# Substitutions in a nanobody against a Bacillales helix-turn-helix protein

The target was an HTH cro/C1-type domain-containing protein from Bacillales, possibly a single domain of it. All structures and binding effects described here were computed, and none was measured.

Target sequence: MENMQLAQRIRAFRKLKGFTQQELAEKSGVSLALLGAVERGNRRADEQMLTKIAQCLGISLAELKSDL

Starting nanobody (VHH): QVQLQESGGGLVQPGGSLRLSCAASGFTLRRYGMSWVRQAPGEGREWVSYISGSLGFTYYADSVKGRFTIARDNVKNTLYLLMDSLKSDDTAVYYCARLNFRGSSDTIIGLLGVWGQGTQVTVSS

In silico complex, binder last:
């Protein structure tokens, strides 16, 4: 799974939900620094992190993850 | 053969209602995020609504909030767009589309990978 492709998908769904990075971080329990790095493509997100993000965004993990 | 086929468009007066249908074949509708997108003459595509897979959370563009409802029937494998209080600005070809698990984009339209042929909605006095 490519870091930048995942970053773009997280951002697309976050914008769809209407969340800032800070709001998503707070609601998902992921640190703002880590979420920011993931959204810039600078860090890998593990599956536990992606599960938390998907739950907050109201989408399935499969919708969030690319099948790259 | 993954296919989407829209129907239910037509001519309607301002203030009227329509229900669009999108029959899905070759895949289980509930497993995928699905969207309605419209394109008015001479304009780009405009995202209208999205329904998430499995959980069924719904999202709407500000221009249609409170007037349009996205819904799905998992038994019939069909997506719907219920349109109320229609205005002339709603005149467009309406497409249904499926989320592409292989796509990357920072916009929802850019993540859509399977598209129907479209159905025309005309709102005219």
């Amino acid at each position: 799974m490519e870091n930048m492709q995942l970053a773009q998908r997280i951002r697309a769904f976050r914008k769809l939900k209407g969340f800032t990075q800070q709001e998503l971080a707070e609601k998902s329990g992921v640190s703002l620094a880590l979420l920011g790095a993931v959204e810039r493509g600078n860090r890998r997100a593990d599956e536990q992190m992606l599960t938390k993000i998907a739950q907050c965004l109201g989408i399935s993990l499969a919708e969030l993850k690319s099948d790259l | 053969q993954v296919q989407l086929q829209e129907s239910g468009g037509g001519l309607v007066q301002p203030g009227g209602s329509l229900r669009l249908s999108c029959a899905a074949s070759g895949f289980t509708l509930r497993r995928y995020g699905m969207s309605w997108v419209r394109q008015a003459p001479g304009e780009g595509r405009e995202w209208v609504s999205y329904i998430s897979g499995s959980l069924g959370f719904t999202y709407y563009a500000d221009s249609v909030k409170g007037r349009f409802t996205i819904a799905r029937d998992n038994v019939k494998n069909t997506l719907y767009l219920l349109m109320d209080s229609l205005k002339s600005d709603d005149t467009a070809v309406y497409y249904c589309a499926r989320l592409n698990f292989r796509g990357s984009s920072d916009t929802i339209i850019g993540l859509l990978g399977v598209w129907g042929q479209g159905t025309q909605v005309t709102v005219s006095s």

Numbering is sequential along each chain and follows no antibody scheme. In the starting model, binder Trp47, Tyr50, Leu99, Ile108 and Leu111 covered a hydrophobic helical patch formed by target Phe13 and Leu16. CDR2 lay against the target's Gly58 and Ile59 loop and hydrogen-bonded to its Glu63, while CDR3 also reached target Gln5, Gln8, Arg9 and Ser66. Each design was made from, and compared with, the best binder so far, called the template.

## 1. p.Leu99Arg/p.Leu111Tyr

Both CDR3 leucines touched target Phe13, with Leu99 also meeting target Glu63 and Leu111 target Arg9. The design ranked far lower. No reliable pose emerged, possibly because a charge and a bulky ring together fitted the hydrophobic patch poorly.

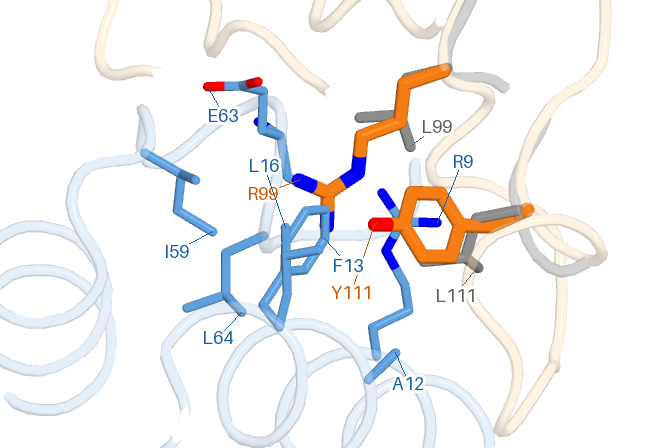
The p.Leu99Arg/p.Leu111Tyr variant overlaid on the template pose near target Arg9, Phe13 and Glu63, with old side chains gray, new ones orange and target residues blue. Only one of the repeated predictions is pictured each time, with dashes for its possible hydrogen bonds; the discussion ignores those that don't recur across predictions.

## 2. p.Phe101Pro/p.Gly103Ala

In CDR3, Phe101 lay against target Ala62, Glu63 and Asp67, its backbone bonding to Ser66 and Asp67. The Gly103 backbone bonded to target Arg9. The pair was predicted to boost binding and became the template.

The bonds to target Ser66 and Arg9 survived, Pro101 and binder Tyr32 reached target Leu68, and binder Leu111 gained target Ala12. Both substitutions restrict backbone motion and may have steadied the loop, but their contributions were not separated.

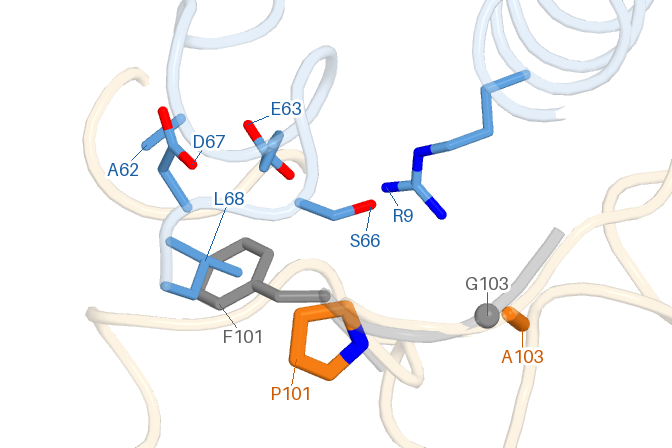
Substitutions p.Phe101Pro/p.Gly103Ala with target Arg9, Ser66, Asp67 and Leu68.

## 3. p.Ile108Lys

Ile108 in CDR3 rested on target Ala12, Phe13 and Leu16. Lysine here was expected to hurt. It touched target Lys15 and Leu16, probably giving up hydrophobic cover while bringing two positive charges together.

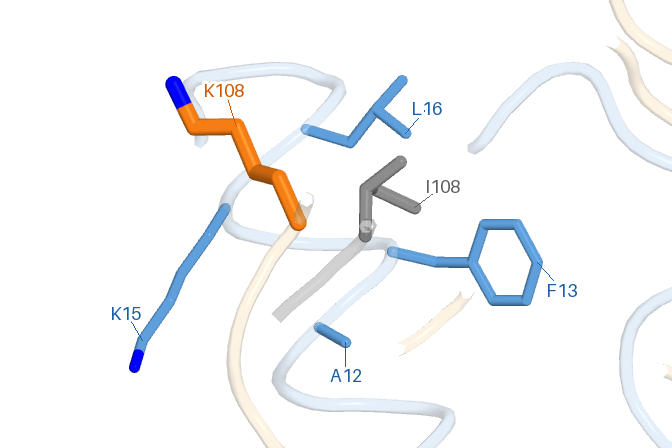
Substitution p.Ile108Lys with target Ala12, Phe13, Lys15 and Leu16.

## 4. p.Tyr59Glu

The CDR2 residue Tyr59 lay across target Leu16 and Lys17 and hydrogen-bonded to the target backbone at Leu57 and Gly58. Glutamate was predicted to diminish binding sharply.

It formed a salt bridge with target Lys17, but both backbone bonds disappeared, as did contacts from binder Ser52 to target Gly58 and binder Leu99 to target Glu63. The charge pair apparently could not replace tyrosine's ring and hydroxyl donor.

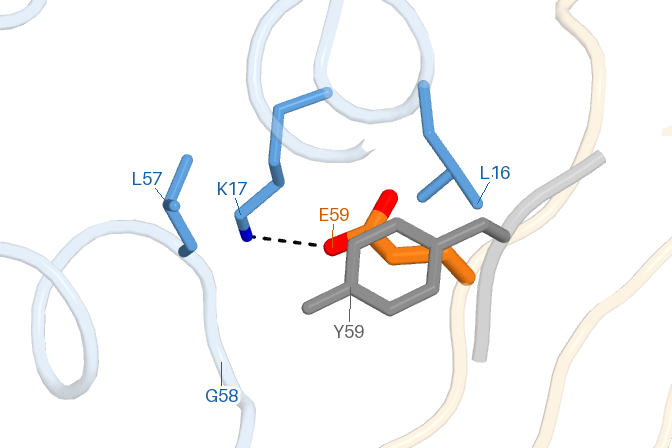
Substitution p.Tyr59Glu beside target Leu16, Lys17, Leu57 and Gly58.

## 5. p.Gly33Tyr/p.Tyr59Trp

Gly33 in CDR1 only grazed target Glu63, whereas binder Tyr59 spanned target Leu16, Lys17, Leu57 and Gly58. Enlarging both ranked far lower. The complex could not be modelled with confidence, and crowding at either site was a plausible cause.

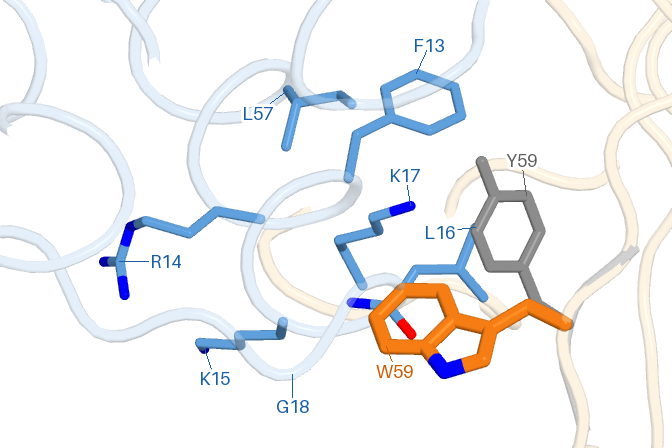
Substitution p.Tyr59Trp overlaid on the template pose near target Leu16, Lys17 and Leu57.

## 6. p.Ser52Leu

Ser52 in CDR2 bonded to the backbone of target Gly58 and touched target Ile59. Leucine was expected to hurt badly. The binder's placement became uncertain, suggesting too little room for a branched hydrophobic side chain.

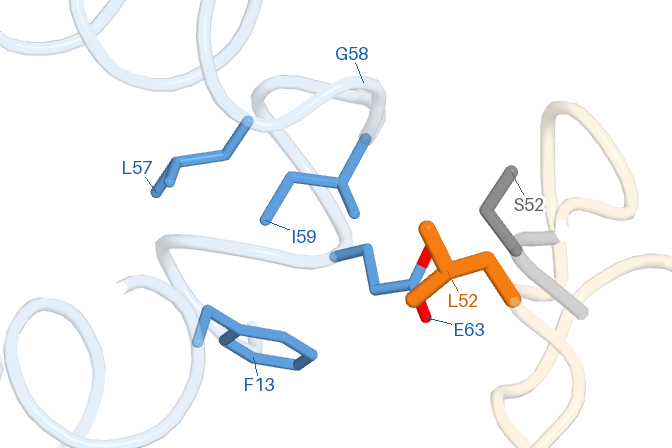
Substitution p.Ser52Leu near target Gly58, Ile59 and Glu63.

## 7. p.Asp106Leu

Asp106 in CDR3 held target Lys15 through a salt bridge and a backbone hydrogen bond. The leucine design ranked lower. Leu106 settled against target Gln8 and Arg11, and binder Ser104 and Ser105 gained contacts with that glutamine. These additions seemingly did not repay the lost charge pairing.

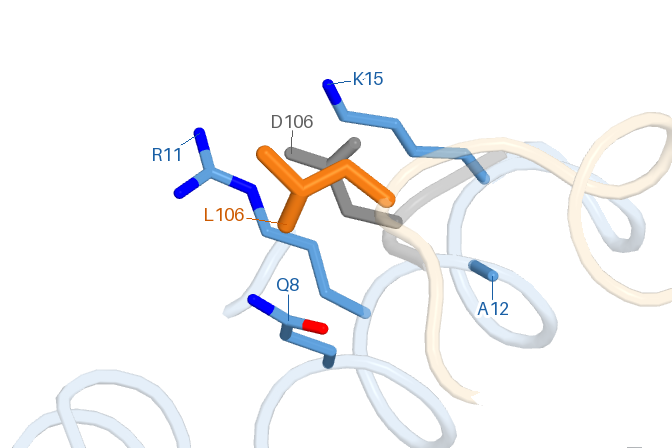
Substitution p.Asp106Leu with target Gln8, Arg11 and Lys15.

## 8. p.Ala103Glu

The backbone of CDR3 Ala103 bonded to target Arg9. Glutamate was predicted to diminish binding. It merely brushed target Gln5 and Arg9, and binder Leu99 lost target Glu63. Although binder Leu55 gained target Ser60 and binder Asp106 paired with target Arg11, the missing backbone bond may have mattered more.

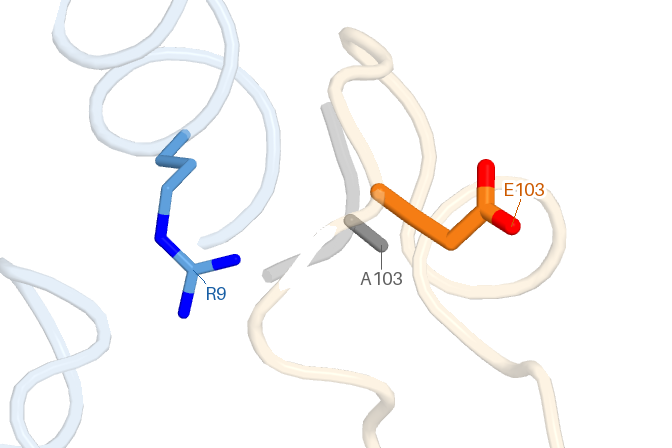
Substitution p.Ala103Glu beside target Arg9.

## 9. p.Ser104Ala

Ser104 in CDR3 touched target Gln5 and hydrogen-bonded to target Gln8. Alanine ranked higher and was carried forward. It kept the first contact and lost the bond, so the contacts did not explain the gain. Perhaps the hydroxyl cost more to desolvate than its bond returned.

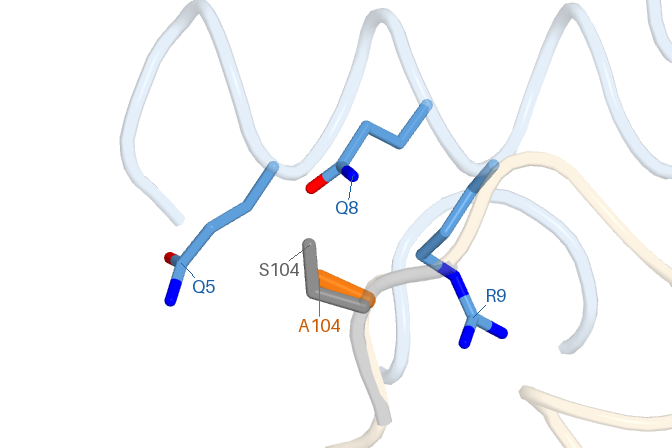
Substitution p.Ser104Ala with target Gln5, Gln8 and Arg9.

## 10. p.Ser52Gln

Binder Ser52 sat against the target loop at Gly58 and Ile59. Lengthening it to glutamine was expected to hurt. Gln52 still touched target Ile59 and now bonded to target Glu63, which lost its bond to the binder's Gly53 backbone. The longer side chain may have displaced a useful interaction.

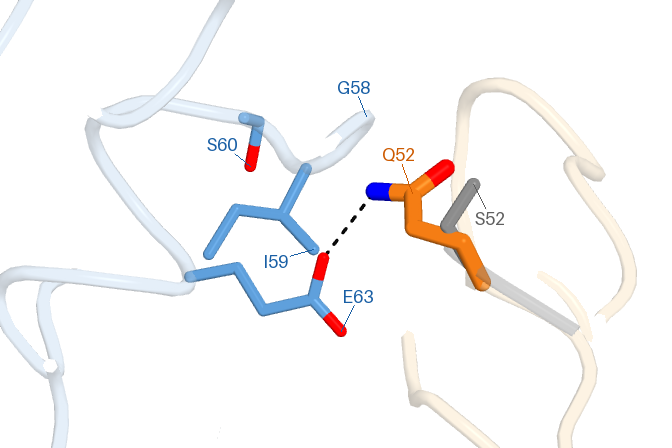
Substitution p.Ser52Gln near target Gly58, Ile59 and Glu63.

## 11. p.Ala103Tyr/p.Leu111Gly

Within CDR3, Ala103 bonded through its backbone to target Arg9, and Leu111 covered target Ala12 and Phe13. This combination was predicted to diminish binding greatly. It gave no dependable pose, which could reflect added bulk at one site, a cavity at the other, or both.

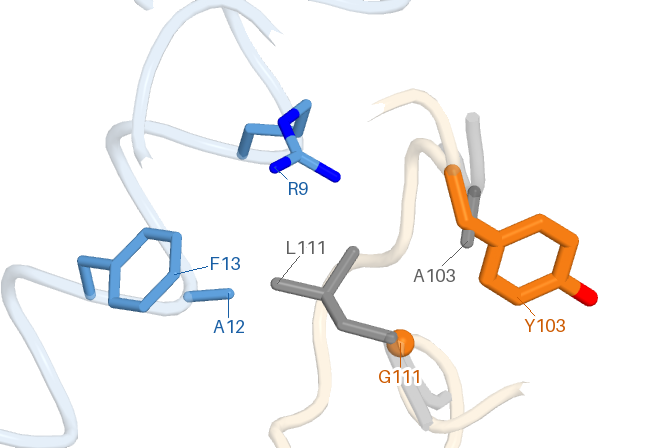
The p.Ala103Tyr/p.Leu111Gly variant overlaid on the template pose near target Arg9, Ala12 and Phe13.

## 12. p.Leu99Val/p.Pro101Phe

Binder Leu99 contacted target Phe13, while binder Pro101 touched and bonded to target Ser66. Shortening the first and restoring phenylalanine at the second ranked far lower.

Val99 only skimmed target Arg9. Phe101 kept the backbone bond and met target Leu68, and binder Ile108 gained target Ala12. Lost packing on target Phe13 was a possible cause, though this design could not apportion the effect.

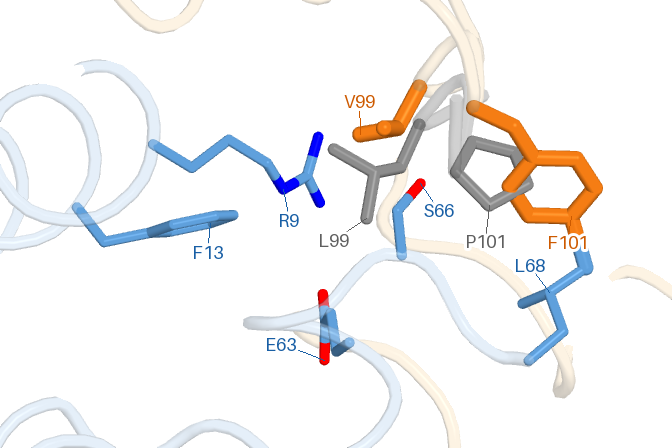
Substitutions p.Leu99Val/p.Pro101Phe with target Arg9, Phe13, Ser66 and Leu68.

## 13. p.Ala104Asn

Ala104 in CDR3 rested on target Gln5. Asparagine was expected to hurt. The contact persisted, leaving no clear structural explanation, but alanine's lead over both serine and asparagine suggested a preference for a small nonpolar group.

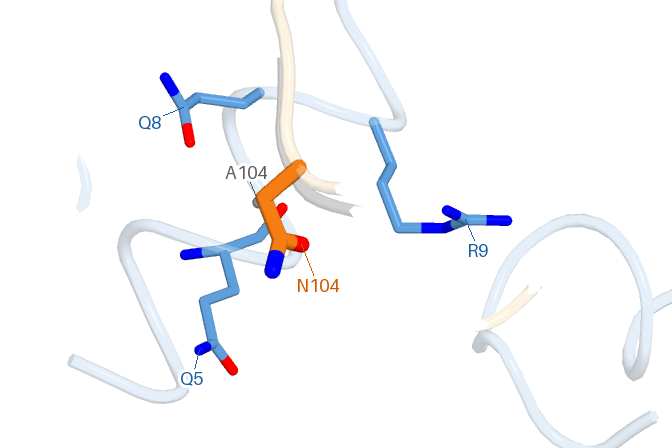
Substitution p.Ala104Asn beside target Gln5, Gln8 and Arg9.

## 14. p.Leu55Gly

Leu55 in CDR2 leaned on target Ile59. Removing its side chain was predicted to diminish binding. Glycine made no lasting contact, and binder Asp106 lost its backbone bond to target Lys15. Reduced packing and a looser CDR2 were plausible reasons.

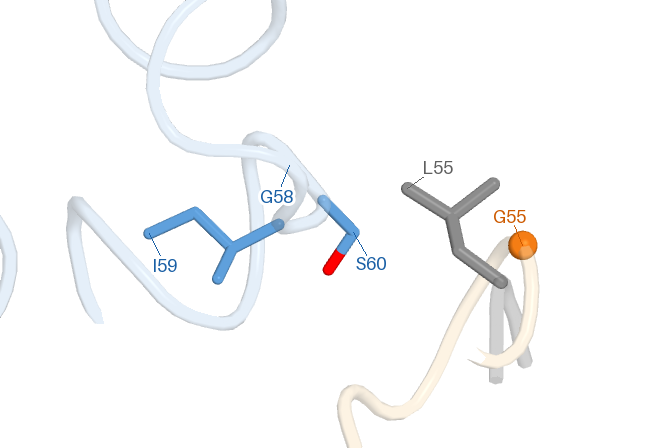
Substitution p.Leu55Gly near target Gly58, Ile59 and Ser60.

## 15. p.Leu99Val

Binder Leu99, which lay against target Phe13, was now changed alone. The design ranked far lower. Valine had no stable target contact and was probably too short to reach the ring. This substitution was thus enough for a large drop, leaving the role of Phe101 in design 12 unresolved.

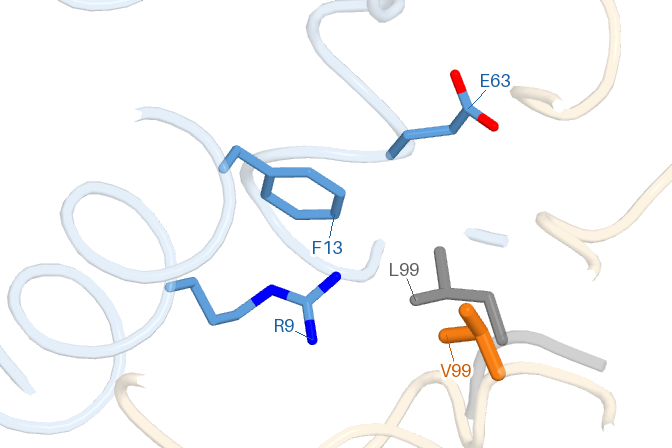
Substitution p.Leu99Val with target Arg9, Phe13 and Glu63.

## 16. p.Ser52Arg/p.Asp106Ser

Binder Ser52 met target Gly58 and Ile59, while binder Asp106 touched target Arg11 and paired with target Lys15. Together the substitutions were expected to hurt severely. No convincing pose was found. Crowding in CDR2 and a lost salt bridge in CDR3 would both fit the earlier designs.

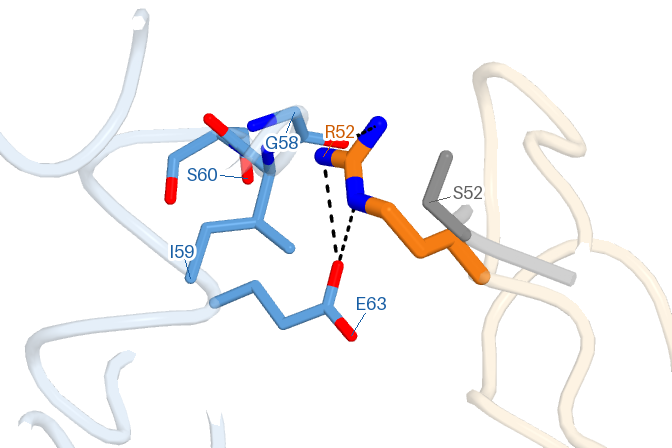
Substitution p.Ser52Arg near target Gly58, Ile59 and Glu63.

## 17. p.Ser105Tyr

Ser105 in CDR3 made only glancing contact with target Gln8, Arg9 and Ala12. Tyrosine left predicted binding about unchanged. Its contacts were just as faint, suggesting that the ring found room without engaging the target.

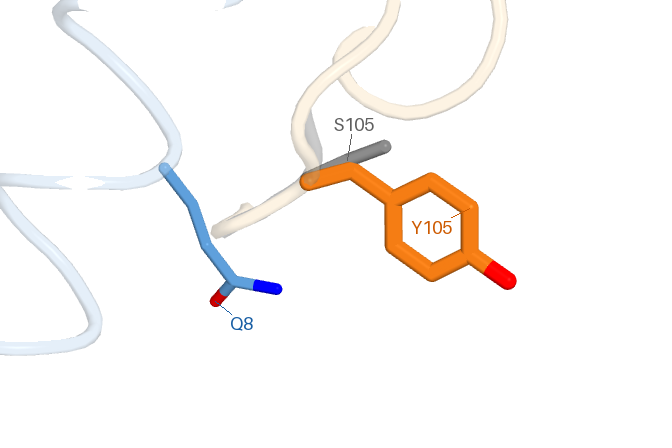
Substitution p.Ser105Tyr beside target Gln8.

## 18. p.Phe57Asn

Phe57 in CDR2 lay over target Gly58. Asparagine was predicted to boost binding and entered the template. It hydrogen-bonded to that glycine's backbone, while binder Ser52 lost its own bond there and its contact with target Ile59. Exposed loop backbone probably suited an amide better than an aromatic ring.

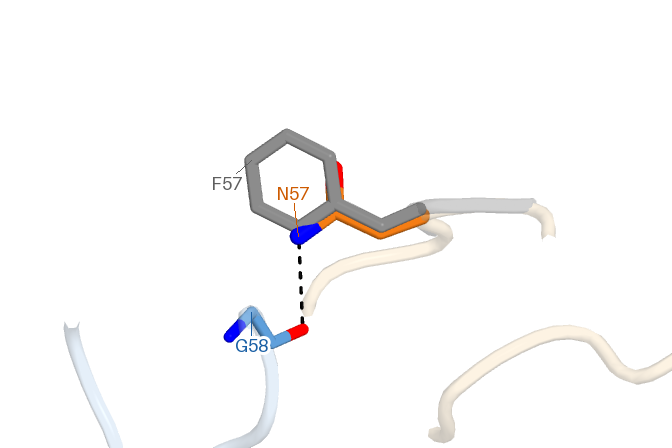
Substitution p.Phe57Asn beside target Gly58.

## 19. p.Leu55Thr

Binder Leu55 still rested on target Ile59. Threonine ranked about level, and the template kept leucine. Thr55 touched target Gly58 and Ile59 and bonded to the glycine's backbone, while binder Ser52 gained a bond to target Glu63. Unlike the glycine substitution, threonine preserved loop packing, which may explain why it was tolerated.

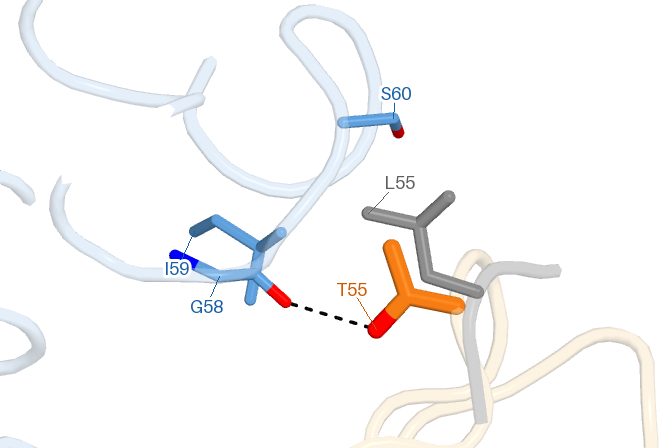
Substitution p.Leu55Thr with target Gly58, Ile59 and Ser60.

## The final template and the target's preferences

Design 18 was the best overall. It carried p.Phe57Asn/p.Phe101Pro/p.Gly103Ala/p.Ser104Ala, ranked far higher than the start and had a confidently predicted interface.

Final sequence: QVQLQESGGGLVQPGGSLRLSCAASGFTLRRYGMSWVRQAPGEGREWVSYISGSLGNTYYADSVKGRFTIARDNVKNTLYLLMDSLKSDDTAVYYCARLNPRAASDTIIGLLGVWGQGTQVTVSS

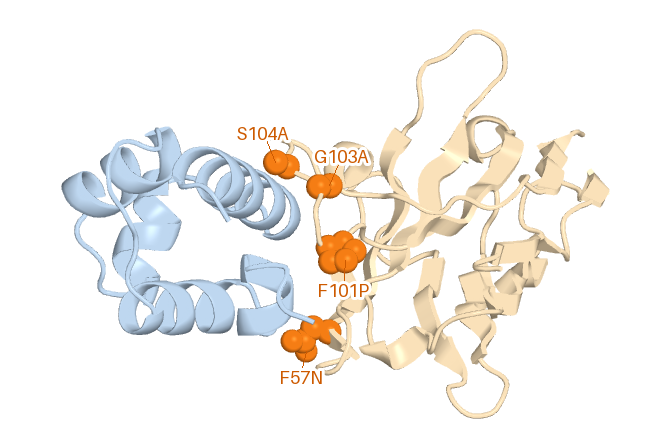
The whole final complex, with the target pale blue, the binder pale orange and side chains differing from the start as orange spheres.

The predictions favor hydrophobic cover over target Ala12, Phe13 and Leu16, supplied by binder Trp47, Tyr50, Leu99, Ile108 and Leu111, with leucine's reach preferred at 99. Beside this patch, they favor binder Tyr59 for combining packing with bonds to the target backbone, and an acidic binder Asp106 facing target Arg11 and Lys15.

In CDR2, they favor a small residue at 52, a side chain at 55 that reaches target Ile59, and an amide at 57, with binder Tyr50 and Gly53 bonding to target Glu63. In CDR3, they favor Pro101 and Ala103 together, their backbones holding target Ser66 and Arg9, followed by a small nonpolar residue at 104. Binder position 105 tolerated either serine or tyrosine.

The predictions argue against placing charge on the hydrophobic patch, shortening the side chains that cover it, or enlarging binder position 52. They also disfavor gaining a salt bridge or hydrogen bond at the expense of several existing contacts.